Student: The target is a PIN domain from Moraxella: MRYLLGTHILLWALQNSPKLSKQAKDIITNPNAKDIITNPNNELWFSSASIWEVAIKLSSGKVKDDELIDPDLLHQTLLQEDYQELTINGTHSSEVGRLPFIHKDPFDRMLIAQAKTERFILMTADDKIKQYDDVTILMI

The starting minibinder is: MSEREEKFMKNQAKLLRRLFERDAERKGIPLTEENFKKFIKRFGKENAGRLSPLTRELIEEILQ

Backbone model:
């Protein structure tokens, strides 16, 4: 199974921080989520959009404690953890415009578009994303 | 150093440690502070042009 991890899920998985949100702590206690992330038969992917999101938030100063991360260090850590990178292309970008305006965050909309077009299971803690019906969502 | 900068440095230190642990596991080398500093010296050299200034400062502090 191919999983595209939402930005906060990536940060949680790499940092194991005690500052994790309540939703991220539910990932730690959710045996199915742990089994998915630790199973070597599952492909774990991240989007370049998540690197972009972290970089923009850090530069803007509107960043949570767990988002205070060097985007280059985040990128290299994910690759060393054997996550695969899903780069953004024109097909992904044009698909964003066809998504219903259920969710307005441009980074989350890119993740949804990529998961839809590339047929990933999108792993997220954001309840608004579950309303999209053309993409398989794993709520954490 | 500001509170925000301290939190940034702390987060990066955790990631650098995790990177070292994965590299050491793949190479079969012990998790010693000496090996950590060797890794950090190599990592800093290989990534000199891409890291943020605060991450570079942290690397210099580790190598002192």
């Amino acid at each position: 199974m191919r999983y595209l991890l939402g930005t906060h899920i990536l940060l949680w998985a790499l940092q194991n921080s005690p500052k994790l949100s309540k939703q991220a702590k539910d990932i730690i206690t959710n045996p199915n989520a742990k089994d998915i992330i630790t199973n070597p038969n599952n492909e774990l992917w991240f989007s370049s959009a998540s690197i972009w999101e972290v970089a923009i938030k850090l530069s803007s100063g509107k960043v949570k404690d767990d988002e205070l991360i060097d985007p280059d260090l985040l990128h290299q850590t994910l690759l060393q953890e054997d996550y695969q990178e899903l780069t953004i292309n024109g097909t992904h970008s044009s698909e964003v415009g066809r998504l219903p305006f259920i969710h307005k965050d441009p980074f989350d909309r890119m993740l949804i578009a990529q998961a839809k077009t590339e047929r990933f299971i999108l792993m997220t803690a954001d309840d608004k994303i579950k309303q999209y019906d053309d993409v398989t969502i794993l709520m954490i | 150093m500001s509170e925000r900068e301290e939190k940034f440095m702390k987060n990066q230190a955790k990631l650098l440690r995790r990177l070292f642990e994965r590299d050491a596991e793949r190479k079969g080398i012990p998790l010693t502070e000496e090996n950590f500093k060797k890794f950090i010296k190599r990592f800093g050299k290989e990534n000199a042009g891409r890291l943020s200034p605060l991450t570079r400062e942290l690397i210099e502090e580790i190598l002192q």

Where do they meet?

Tutor: The binder's first helix lies across target L58, L68, I69 and L73, among the acidic D65, D70 and E81. Its second helix reaches target Q76, and the following loop and third helix meet D70. All structures and binding effects here are computed predictions, not measurements.

Student: Binder Q12, in the first helix, hydrogen-bonds to the backbone of target L68 and D70 and rests against I69, D70 and L73. Is binding diminished in the Q12→P mutant?

Tutor: Yes, predicted binding is diminished, and no reliable pose emerges. Proline lacks the side-chain amide and probably distorts the helix.

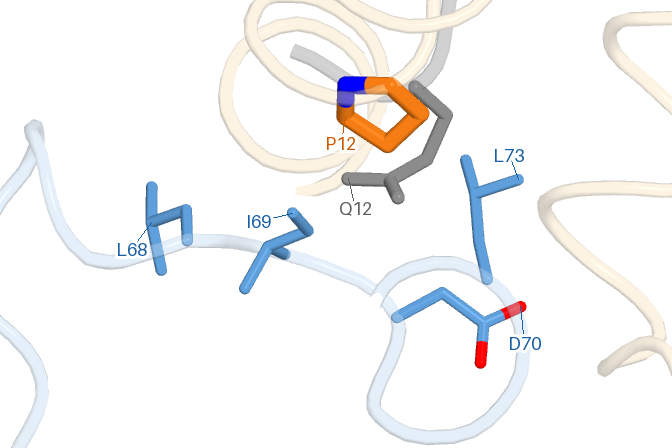
Q12→P beside target L68, I69, D70 and L73, with the old side chain gray, the new one orange and target residues blue. In every panel, a dashed line is a polar contact in that particular model; the discussion ignores those that don't recur across predictions.

Student: Further along that helix, binder R22 forms a salt bridge with target E81. Evaluate the effect of R22→H on affinity.

Tutor: There is no discernible effect on predicted affinity. Histidine trades E81 for packing and a backbone hydrogen bond at target Q80, while binder R26 loses its bonds to Q80. The salt bridge seems dispensable, and we keep the starting design.

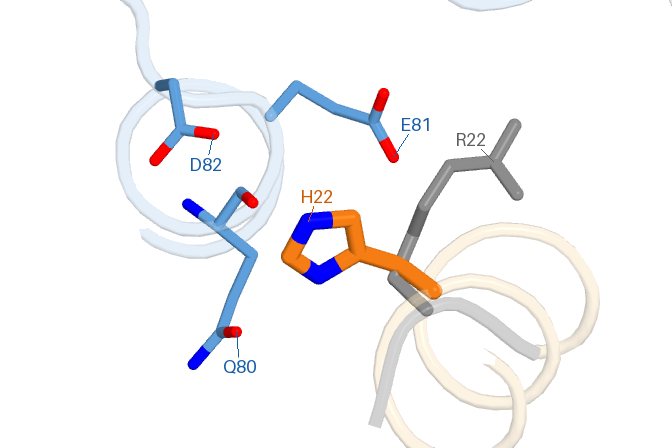
R22→H near target Q80, E81 and D82.

Student: Back to binder Q12 and its bonds to the target backbone. Q12→N would impair recognition. True?

Tutor: Not true; predicted recognition improves greatly. Asparagine keeps both hydrogen bonds and the contacts with target I69 and L73, but no longer presses on D70. An amide one carbon shorter may fit with less strain. This becomes the working design.

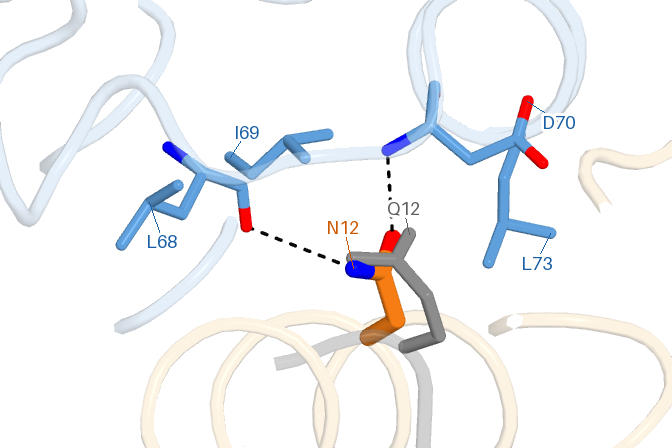
Q12→N beside target L68, I69, D70 and L73.

Student: Early in the first helix, binder R4 bonds to target G61's backbone and touches L68, while binder F8 sits against L58, L68, I69 and D70. How would R4→V with F8→L change the interaction?

Tutor: They are predicted to weaken it greatly. Valine only grazes L68. Leucine keeps the ring's partners, but binder N12 loses its hold on L68 and I69. Smaller side chains may loosen this end, though neither replacement can be blamed alone.

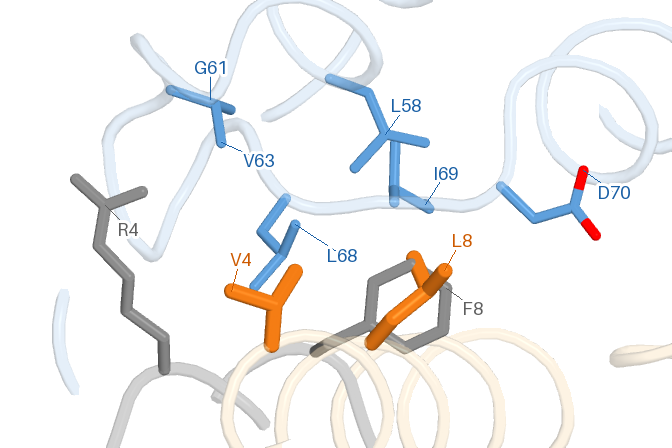
R4→V and F8→L with target L58, G61, V63, L68, I69 and D70.

Student: Binder K14, also in the first helix, leans on target Q15. Which direction does binding move with K14→I?

Tutor: Upward, by prediction. Isoleucine touches the same Q15, so the contacts don't explain the gain, although a compact nonpolar group may settle there more easily than a flexible, charged one. I14 joins the working design.

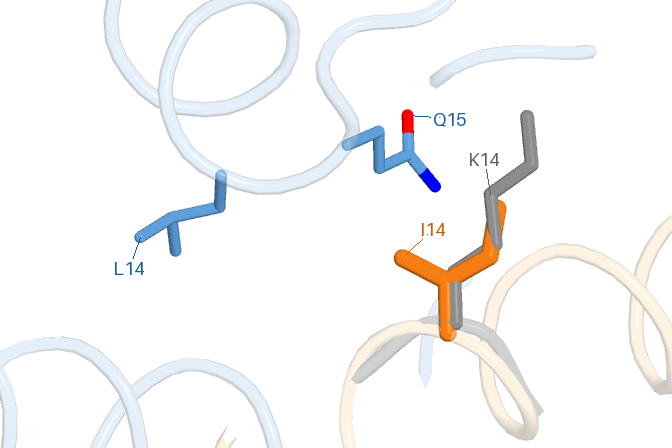
K14→I near target L14 and Q15.

Student: Next door, binder L15 nestles against target L14 and L73. Tell me whether the L15→F mutant gains or loses affinity.

Tutor: It loses a great deal of predicted affinity. The ring keeps those partners and adds target Q15, I69, L74 and T77. More contact need not mean a better fit: phenylalanine probably crowds a space suited to leucine.

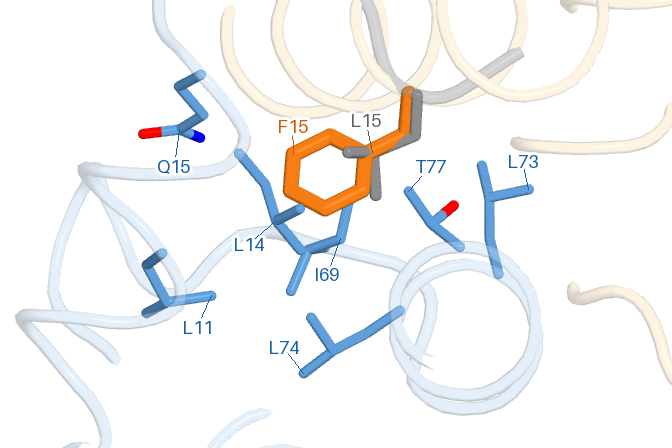
L15→F among target L11, L14, Q15, I69, L73, L74 and T77.

Student: Binder N11 touches target Q15 and bonds to the backbone of D65 and L68. Binder L51, in the loop, contacts target L73. Is binding diminished with N11→Q plus L51→W?

Tutor: Yes, the computed loss is large. Glutamine keeps only the D65 bond, and tryptophan just brushes D70, D72 and L73. The longer amide may be out of register, or the bulky ring may fit badly; their effects can't be separated.

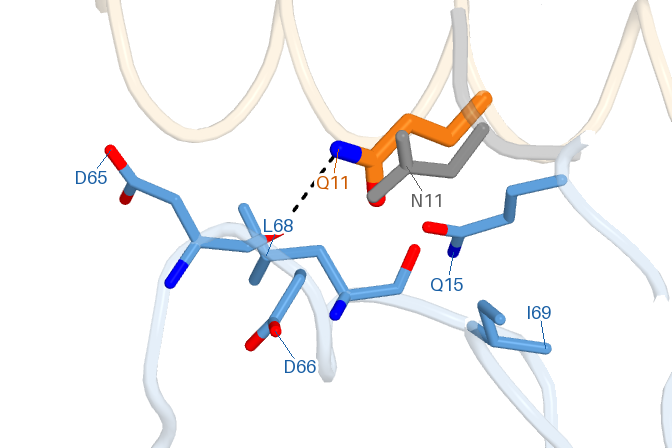
N11→Q near target Q15, D65, D66, L68 and I69.

Student: Binder I14 rests on target Q15. Evaluate the effect of I14→D.

Tutor: Predicted affinity decreases. Aspartate makes no lasting contact with the target. It offers little nonpolar surface and is poor at stabilizing the middle of a helix, either of which could matter.

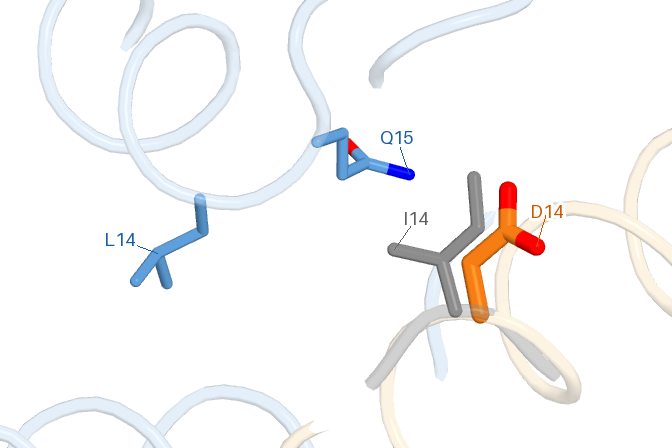
I14→D near target L14 and Q15.

Student: Binder F8 covers target L58, L68, I69 and D70, and binder F43, in the second helix, lies on L73 and Q76. F8→L with F43→I would impair recognition. True?

Tutor: True, predicted recognition is severely impaired, with no trustworthy pose to inspect. Losing both rings may remove too much nonpolar packing. Both mutants containing F8→L fare badly, which casts suspicion on it without isolating it.

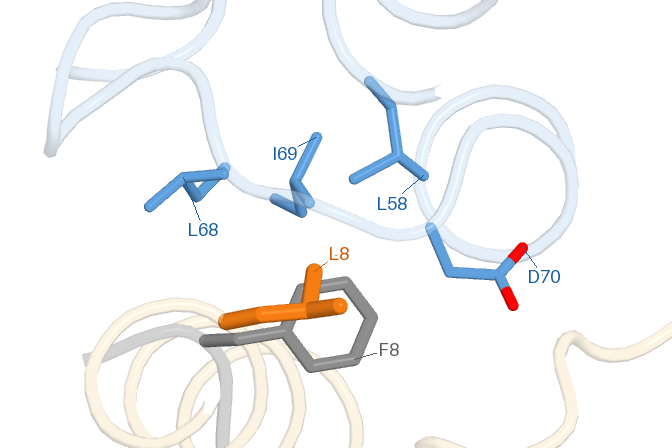
F8→L with target L58, L68, I69 and D70.

Student: In the first helix, binder K7 forms a salt bridge with target D65. Binder R26 forms one with D82 and hydrogen-bonds to Q80's backbone and side chain. How would K7→R with R26→K change the interaction?

Tutor: They likely wouldn't change it, according to the prediction. Arginine lies against D65 and L68 without the salt bridge, while lysine keeps the D82 bridge and the Q80 backbone bond. Preserving both positive charges may be enough. The working design stays as it is.

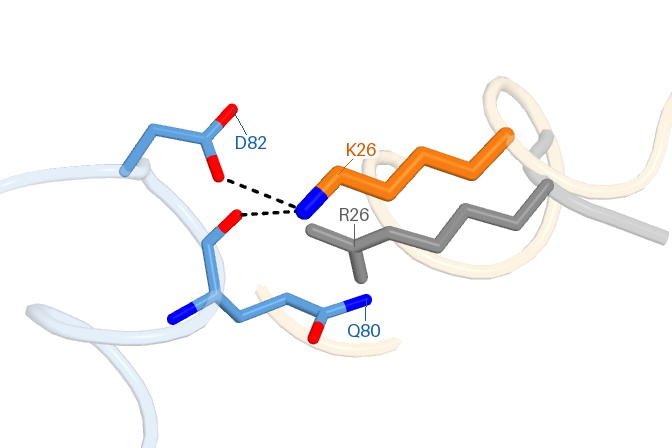
R26→K beside target Q80 and D82.

Student: Take binder F43 alone, on target L73 and Q76. Which direction does binding move with F43→E?

Tutor: Downward in the model. Glutamate leaves L73 and scarcely reaches Q76. A negative charge is presumably a poor substitute for a ring covering a leucine.

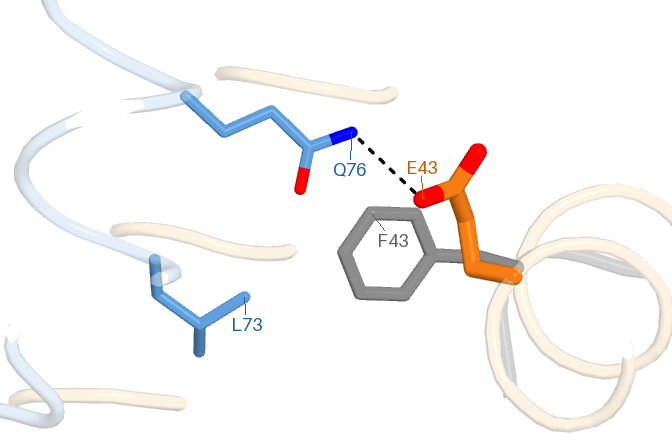
F43→E near target L73 and Q76.

Student: In the third helix, binder T55 hydrogen-bonds to target D70 and touches L73. Does the T55→H mutant gain or lose affinity?

Tutor: It is predicted to lose affinity sharply. Histidine keeps both interactions and also presses on D70, but binder S52 loses its backbone bond to D70, and binder F43 and R26 lose contacts with Q76 and D82, respectively. The larger ring may push its neighbours out of place.

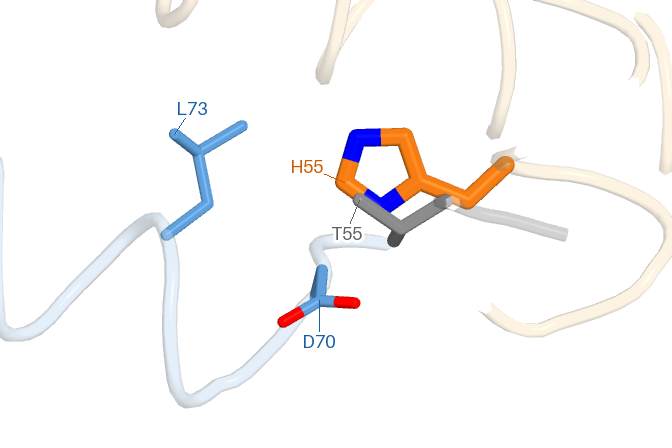
T55→H beside target D70 and L73.

Student: That loop residue, binder S52, bonds to target D70 through both its backbone and its side chain. Is binding diminished with S52→P?

Tutor: Yes, modelled binding is diminished. Proline touches D70 but makes neither bond. It has no backbone NH or hydroxyl to offer the aspartate, which probably explains the loss.

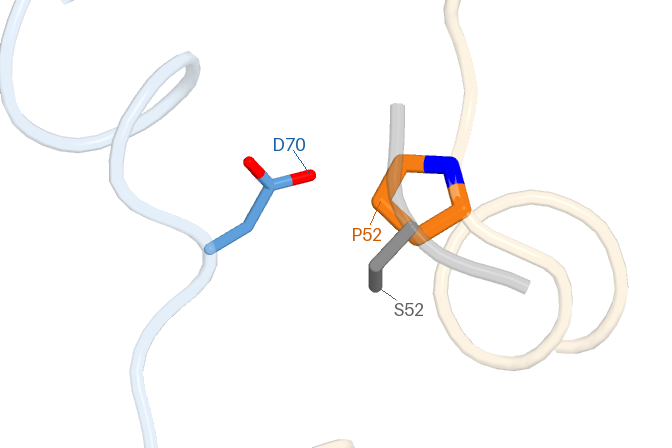
S52→P beside target D70.

Student: Binder K10, in the first helix, has no stable target contact, while S52 has those two bonds to target D70. Evaluate K10→E with S52→K.

Tutor: Predicted affinity increases. Lysine keeps the backbone bond to D70 and extends over target L58, D70 and P71, while glutamate stays clear of the target. Binder K7 loses its D65 salt bridge, and binder I14 leaves Q15. The added packing is a plausible cause, but E10 could help indirectly. Both enter the working design.

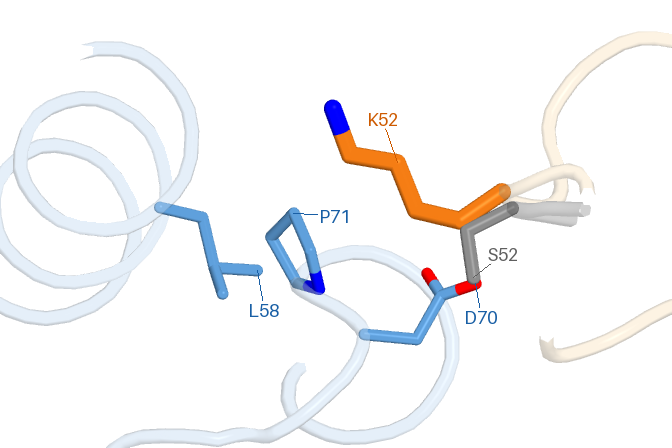
S52→K with target L58, D70 and P71.

Student: Binder R22 now touches target Q80 as well as forming its salt bridge with E81. R22→S would impair recognition. True?

Tutor: Not true; predicted recognition stays steady. Serine gives up the bridge and bonds to Q80's backbone, as histidine does. Binder R18 also pairs with E81, which may explain the tolerance. The working design keeps R22.

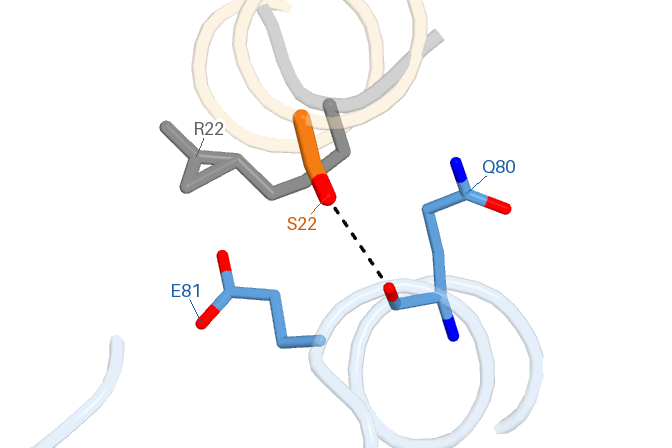
R22→S near target Q80 and E81.

Student: Binder N12 bonds to the backbone of target L68 and D70 and touches I69 and L73. Binder I40, in the second helix, makes no consistent target contact. How would N12→L with I40→M change the interaction?

Tutor: They would weaken it greatly in the model. Leucine touches D70 and L73 but makes neither hydrogen bond, and methionine stays off the target. The missing amide is the likelier cause, though I40→M could disturb the binder's own packing.

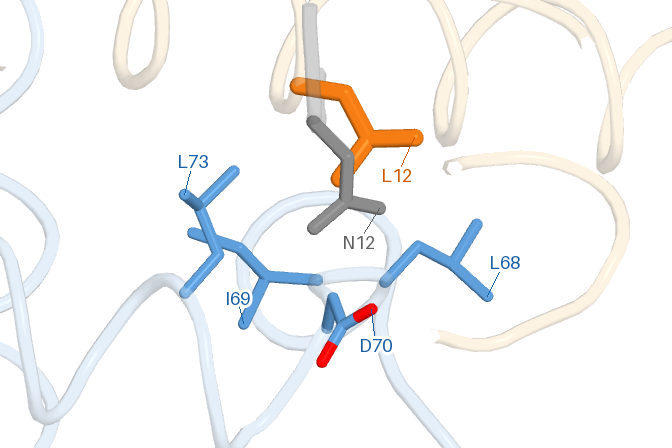
N12→L beside target L68, I69, D70 and L73.

Student: Which design comes out best overall?

Tutor: The one carrying K10→E, Q12→N, K14→I and S52→K. It is predicted to bind far better than the start, with a confidently modelled interface.

Its sequence is: MSEREEKFMENNAILLRRLFERDAERKGIPLTEENFKKFIKRFGKENAGRLKPLTRELIEEILQ

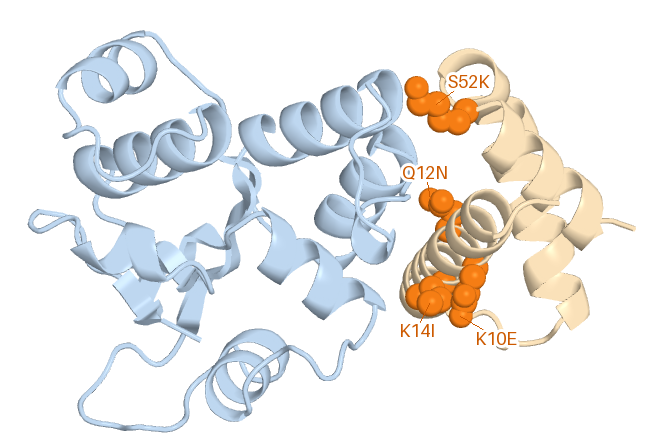
The whole final complex, with the target pale blue, the binder pale orange and side chains that differ from the start as orange spheres.

Student: So what does this target want from a binder?

Tutor: The predictions favor short amides that bond to the target backbone at D65, L68 and D70. The case is clearest for asparagine at binder position 12, and suggestive at 11. Around them they favor fitted nonpolar packing: binder L15 against target L14 and L73, F43 over L73 and Q76, and probably F8 against L58, L68 and I69. At binder position 14, isoleucine does better than lysine or aspartate.

Target D70 appears to want a backbone NH from binder position 52 and a small hydrogen-bonding side chain at 55. Lysine at 52 is favored, at least alongside E10. Binder R18 and R26 pair with target E81 and D82, while position 22 tolerates histidine or serine.

The predictions argue against proline at binder positions 12 and 52, rings at 15 and 55, acidic side chains at 14 and 43, and probably any replacement that removes the amide at 12.